The target was the cell division protein ZapC from Rheinheimera: MSASTPSAKWQWLVPSQEHSQLQLDTGVAVQTTPFSPQQLVTIEETHFTLEQAQYYWTFWHALEQLHFSEAACFAATVDALCCQQFVRQTGHKSWGFNQVSQHFQPTIAELVFLAGRASMLAIVTNNYGASSQLLLLDSGENLQGKQLLAGQAVVVLNDRLQPALQQKPAPHRHFAKSA

The starting design was a 76-residue minibinder: HKYSPKAERLIDRANALSYEIVYLNVKIKLAENRGRKRGEDTKAELARLRKQKAEAEKELGIVLKKLAIQLKKEGQ

In silico complex, binder last:
Amino acid sequence: MSASTPSAKWQWLVPSQEHSQLQLDTGVAVQTTPFSPQQLVTIEETHFTLEQAQYYWTFWHALEQLHFSEAACFAATVDALCCQQFVRQTGHKSWGFNQVSQHFQPTIAELVFLAGRASMLAIVTNNYGASSQLLLLDSGENLQGKQLLAGQAVVVLNDRLQPALQQKPAPHRHFAKSA
Amino acid sequence: HKYSPKAERLIDRANALSYEIVYLNVKIKLAENRGRKRGEDTKAELARLRKQKAEAEKELGIVLKKLAIQLKKEGQ
């Protein structure tokens, strides 16, 4: 059994205010996410669920297109799943990005670009109707020069999102949100 | 509530099959989308995946029947 294959033994380790970020225990390793308690909804069910497994694979196969190492794909997939399942929806930050579409409705796990001072790749974790929550896959500056980091959750209006569909393999990317 | 070792093995197997079926469902959906949206020939892949799913579902049915019998023996 691969360490990256969900099972009923997987469980969430809920952070305390003093010590940590949300973690996933796979039974053989502990994966740390970038999310602190202030960002998280209350987590009452700590066992990994079949619904979470469905989204896990949905995110995994989307992120696999980016030619991450297996470890980086796993880390990005876990972060996207946590962003979807546990990160509290904030107000949108659309003023930090250019409008690039008009009637776009992203799907869960869709890869998109945000247009700050440079283009930043992200993956859609939630669509709220007019706005969506994303996990950033690139670091970069928004239009106001504020530095954003890979692994951060951001909410924007959907008209800030542009599909990032690729027919060719993308250059190799490292998911280096904490390194 | 604690189950016998035989019941625990059946529960573990049922869980493993349930997670496998979820994986196969996602793979099938993605292959269908590639065929529909990209025009790729996914017929052989879909046949393989659907066969694997059917085999997993058949085994899960057998395991759940055995588990029901075992739990009845244990007074559950």

The binder's first helix lay against a target helix bearing Leu50, Ala53, Gln54, Trp57 and His61, and reached loop residues Pro6, Ser7, Ala8 and Phe48. All structures and effects described here were computed rather than measured.

## Round 1: Y19W

Y19W replaced binder Tyr19, which touched target Pro6, Ser7, Ala8, Leu50 and Ala53 and hydrogen-bonded to the Phe48 backbone. The substitution was expected to weaken binding greatly. No reliable binding mode emerged, perhaps because the bulkier indole could neither fit the pocket nor reproduce the hydrogen bond.

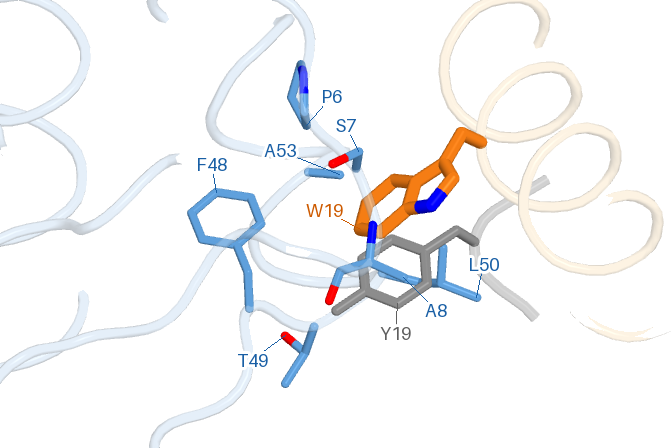
Y19W, with the old side chain in gray, the new in orange, and target residues including Pro6, Phe48 and Leu50 in blue. Here and below, any dashes link polar atoms that lie close in one sampled model; the text counts only contacts that most of the models share.

## Round 2: Y23M

Y23M removed the binder ring resting against target Trp57. With this substitution, predicted affinity fell sharply. The variant could not be placed with confidence, suggesting that flexible, nonpolar methionine was a poor substitute for a flat side chain with a polar group.

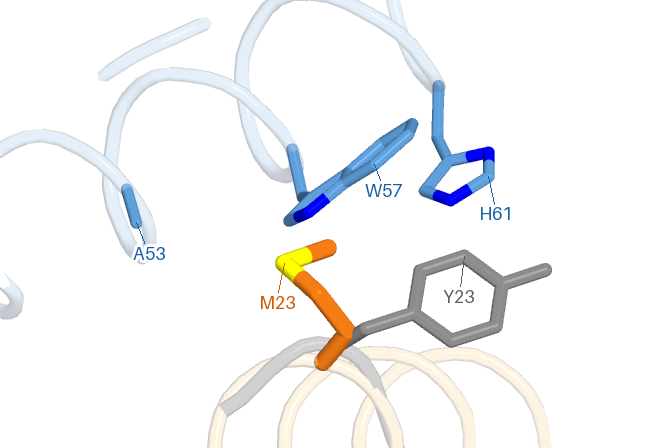
Y23M overlaid on the earlier pose, with target Ala53, Trp57 and His61.

## Round 3: L30Y

L30Y changed binder Leu30, which contacted target His61. The variant was expected to surpass the starting design in binding. The binder shifted, and Tyr30 touched both Thr58 and His61, polar target residues that may have preferred a partner more polar than leucine. L30Y was carried forward.

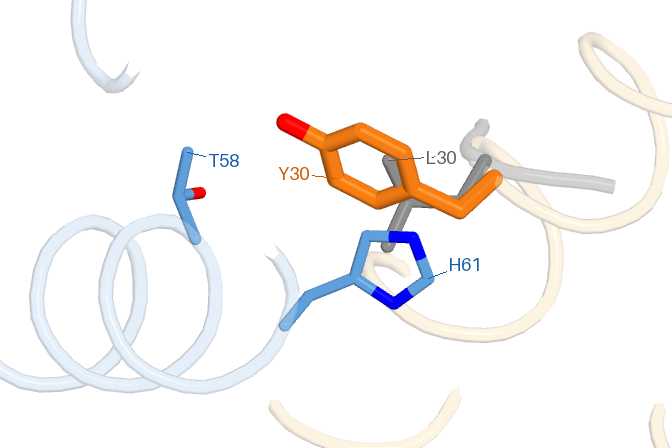
L30Y beside target Thr58 and His61.

## Round 4: Y30H

Y30H put a smaller ring where binder Tyr30 met target Thr58 and His61. Predicted binding was on par with the best design so far. In a shifted pose, His30 lay against target His61 and hydrogen-bonded to it, possibly offsetting the lost Thr58 contact. Tyr30 was retained.

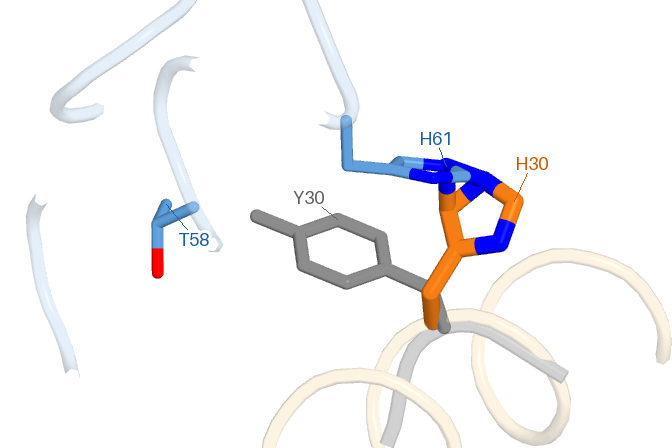
Y30H with target Thr58 and His61.

## Round 5: Y30N

Y30N exchanged the same tyrosine, next to target Thr58 and His61, for a short amide. It was expected to leave binding about as it was. The binder adopted a different pose in which Asn30 only grazed target His61, so the contacts did not explain the tie. Tyr30 again stayed.

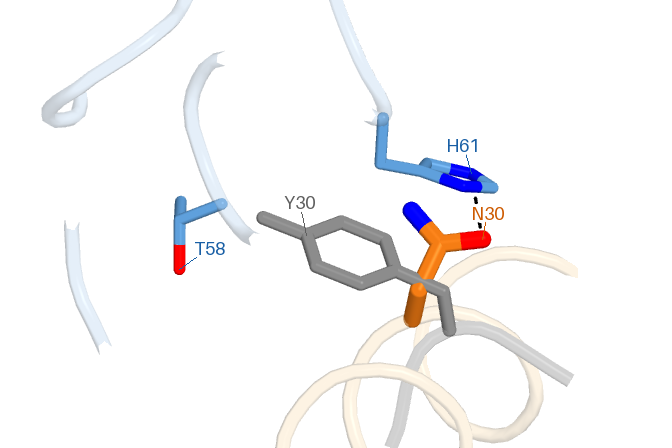
Y30N near target Thr58 and His61.

## Round 6: Y23H

Y23H replaced binder Tyr23, the neighbor of target Trp57. With histidine there, affinity was predicted to increase. His23 kept the Trp57 contact, the pose shifted, and binder Arg38 gained a hydrogen bond to target Gln65. The compact polar ring may have let the helix settle more favorably. Y23H was carried forward with L30Y.

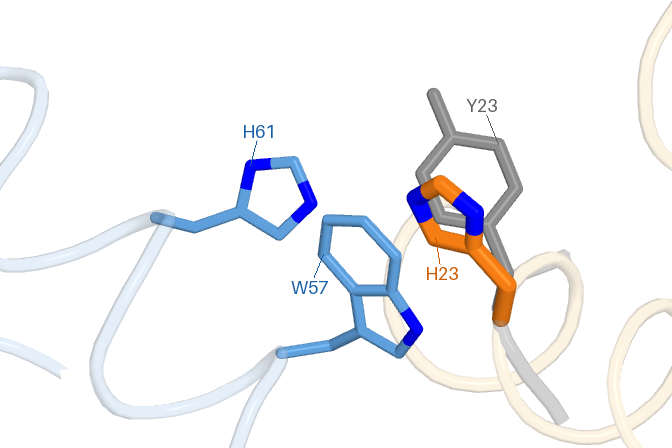
Y23H beside target Trp57 and His61.

## Round 7: H23F

H23F swapped binder His23, which leaned on target Trp57, for a nonpolar ring. The variant was expected to fall far short of the best design so far in binding. It docked differently, with Phe23 against target Leu66, Leu121 and Leu165. Aromatic character without polarity apparently did not hold the original arrangement.

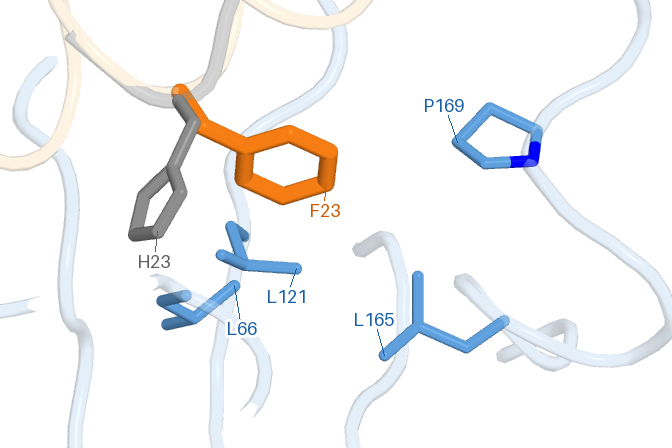
H23F with target Leu66, Leu121 and Leu165, the old binder overlaid on the new pose.

## Round 8: H23R

H23R introduced a long, charged side chain where binder His23 met target Trp57. The modelled binder was about as tight as the best design so far. Arg23 preserved that contact, plausibly because its flat, polar guanidinium group can also lie against an indole. His23 was kept.

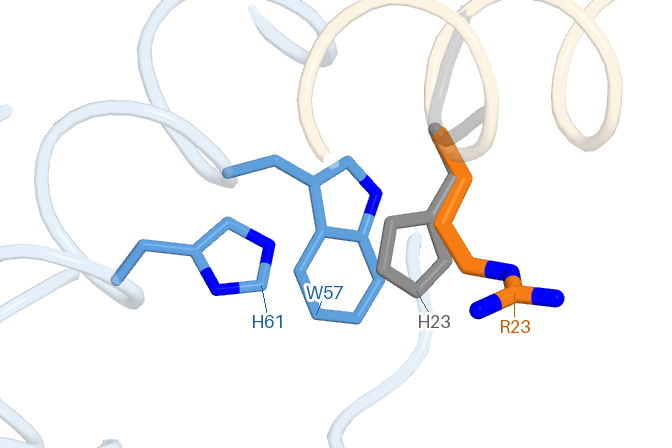
H23R with target Trp57 and His61.

## Round 9: V26Q

V26Q altered binder Val26, which sat against target Gln54 and Trp57. It was expected to weaken binding substantially. Gln26 still touched Trp57 and hydrogen-bonded to target Thr58, but lost Gln54. The new bond probably could not repay the loss of compact hydrophobic packing.

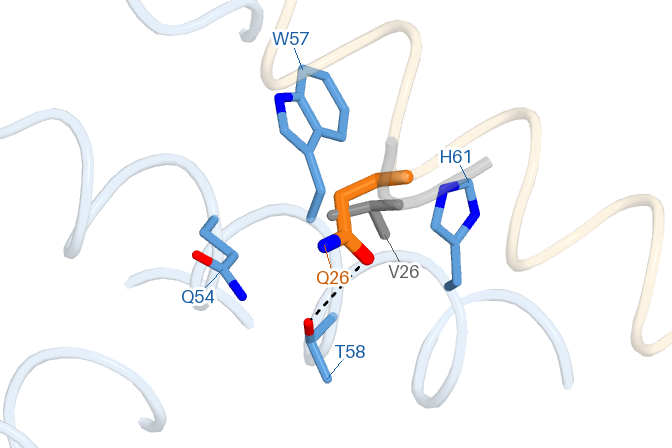
V26Q among target Gln54, Trp57 and Thr58.

## Round 10: V26K

V26K placed lysine at the valine's contact with target Gln54 and Trp57. With this change, predicted affinity dropped steeply. No dependable pose was found; lysine was probably too long, and its charge costly to bury.

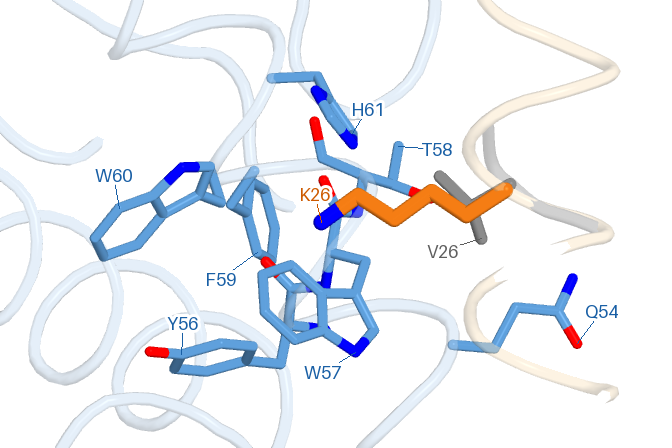
V26K overlaid on the earlier pose, with target Gln54, Trp57, Thr58 and His61.

## Round 11: V26T

V26T exchanged a methyl for a hydroxyl on binder Val26, beside target Gln54 and Trp57. The variant was expected to bind less well than the best design so far. Thr26 touched target Trp57 and His61 but not Gln54. Its valine-like shape may explain why the penalty was milder than for glutamine or lysine.

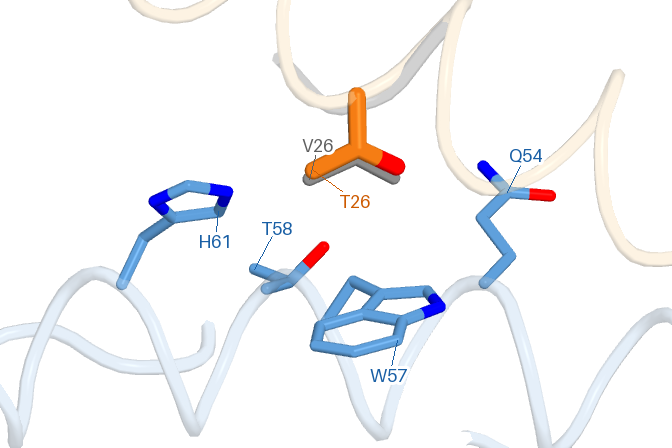
V26T with target Gln54, Trp57 and His61.

## Round 12: V22S

V22S shrank binder Val22, which nestled among target Leu50, Ala53 and Gln54. Predicted binding was much looser than for the best design so far. The complex had no well-defined arrangement, probably because small, polar serine offered too little hydrophobic surface.

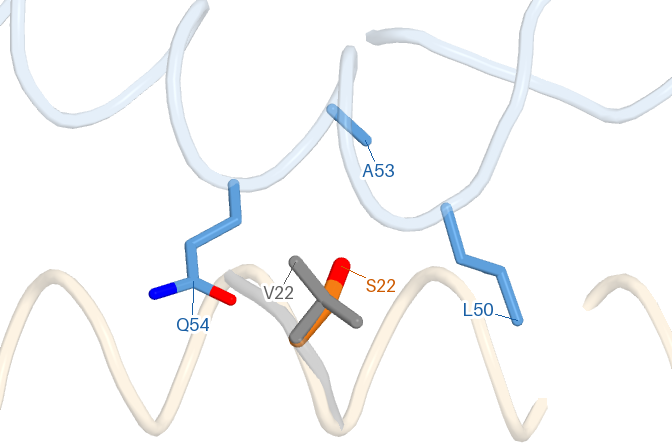
V22S overlaid on the earlier pose, with target Leu50, Ala53 and Gln54.

## Round 13: V22Q

V22Q lengthened the binder side chain facing target Leu50, Ala53 and Gln54. It was expected to weaken binding severely. The binder's placement was again uncertain. As both a smaller and a larger polar residue fared badly, this patch appeared to need nonpolar packing.

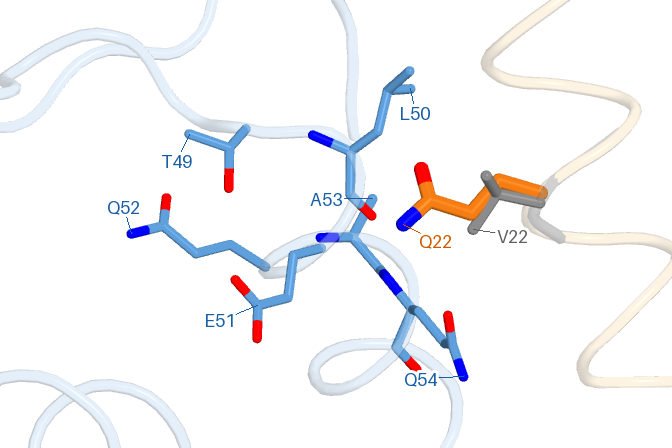
V22Q overlaid on the earlier pose, with target Thr49 through Gln54.

## Round 14: V26L

V26L put a larger hydrophobic residue where binder Val26 met target Gln54 and Trp57. With leucine, affinity was predicted to decrease greatly. No trustworthy pose resulted, suggesting that valine's size and beta-branched shape mattered alongside its hydrophobicity.

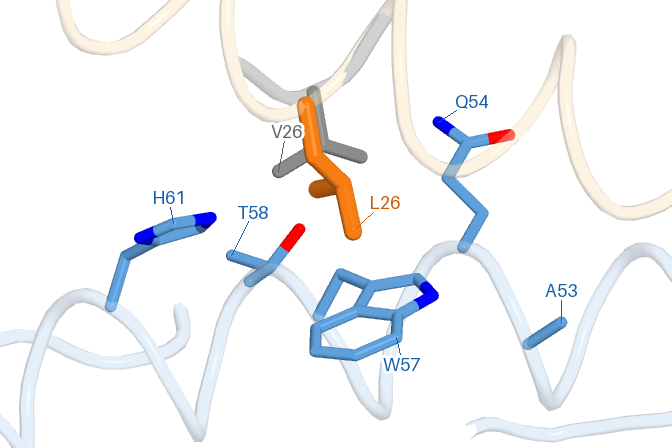
V26L overlaid on the earlier pose, with target Gln54, Trp57 and Thr58.

## Round 15: N15T

N15T replaced binder Asn15, which rested on target Ala8. The variant was expected to fall short of the best design so far in binding. Thr15 scarcely reached Ala8, so the shorter, branched side chain may have loosened the hold on this loop.

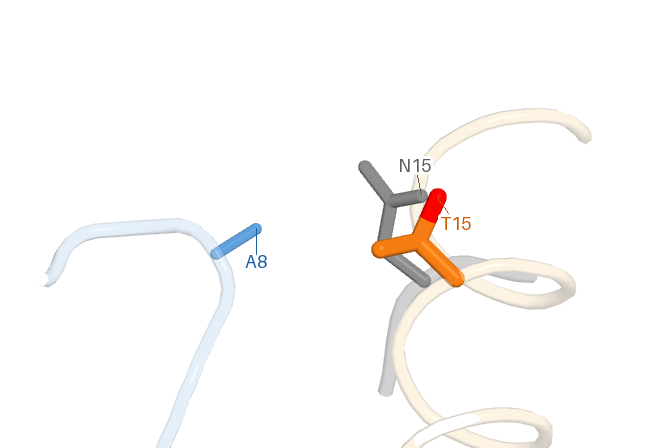
N15T beside target Ala8.

## Round 16: Y19D

Y19D substituted aspartate for binder Tyr19, which bridged the target's loops and helix and hydrogen-bonded to its Phe48 backbone. The modelled binder was far looser than the best design so far. It found no convincing position, presumably because aspartate left the pocket unfilled and brought charge into largely nonpolar surroundings.

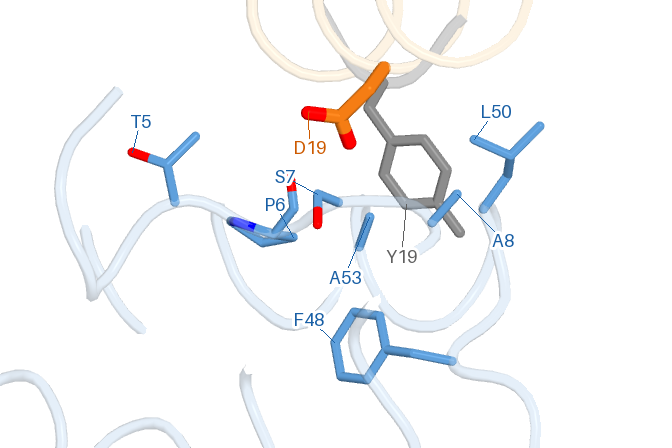
Y19D overlaid on the earlier pose, with target Pro6, Phe48, Leu50 and Ala53.

## Round 17: S18K

S18K extended binder Ser18, which touched target Leu50. The substitution was expected to improve binding. Lys18 kept that contact, while the hydrogen bond from binder Arg38 to target Gln65 disappeared. Lysine's aliphatic stem may have covered Leu50 better, although the contacts alone did not explain the gain. S18K was kept.

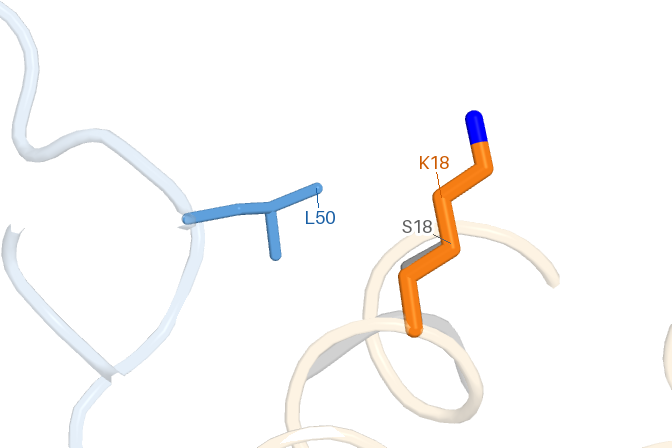
S18K beside target Leu50.

## The resulting design

The best design overall combined S18K, Y23H and L30Y and was predicted to bind far better than the start: HKYSPKAERLIDRANALKYEIVHLNVKIKYAENRGRKRGEDTKAELARLRKQKAEAEKELGIVLKKLAIQLKKEGQ

Its interface was modelled with confidence. Binder Tyr19 additionally touched target Thr49, binder His23 hydrogen-bonded to target His61, and binder Tyr30 hydrogen-bonded to the backbone of target Thr58.

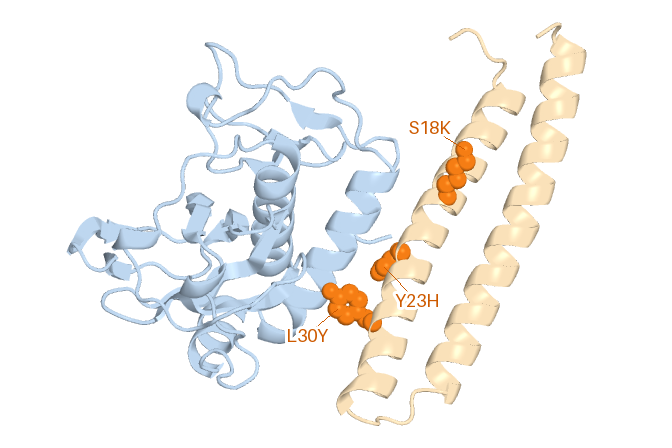
The final complex, with the target in pale blue, the binder in pale orange and the substituted side chains as orange spheres.

## What the predictions favored

The predictions favored a binder helix anchored by Tyr19, Val22 and Val26. Position 19 called for tyrosine, spanning the target's loops and helix and bonding to its Phe48 backbone; neither tryptophan nor aspartate served. Positions 22 and 26 suited compact, hydrophobic valines against target Leu50, Ala53, Gln54 and Trp57.

Around this core, binder position 23 favored a flat, polar group against target Trp57, with histidine and arginine about equal. Position 30 accepted tyrosine, histidine or asparagine, with tyrosine ahead of leucine. Lysine was preferred to serine at 18, and asparagine to threonine at 15. Besides losing Tyr19, the main things to avoid were polar residues at 22 or 26, extra bulk at 26, and wholly nonpolar side chains at 23.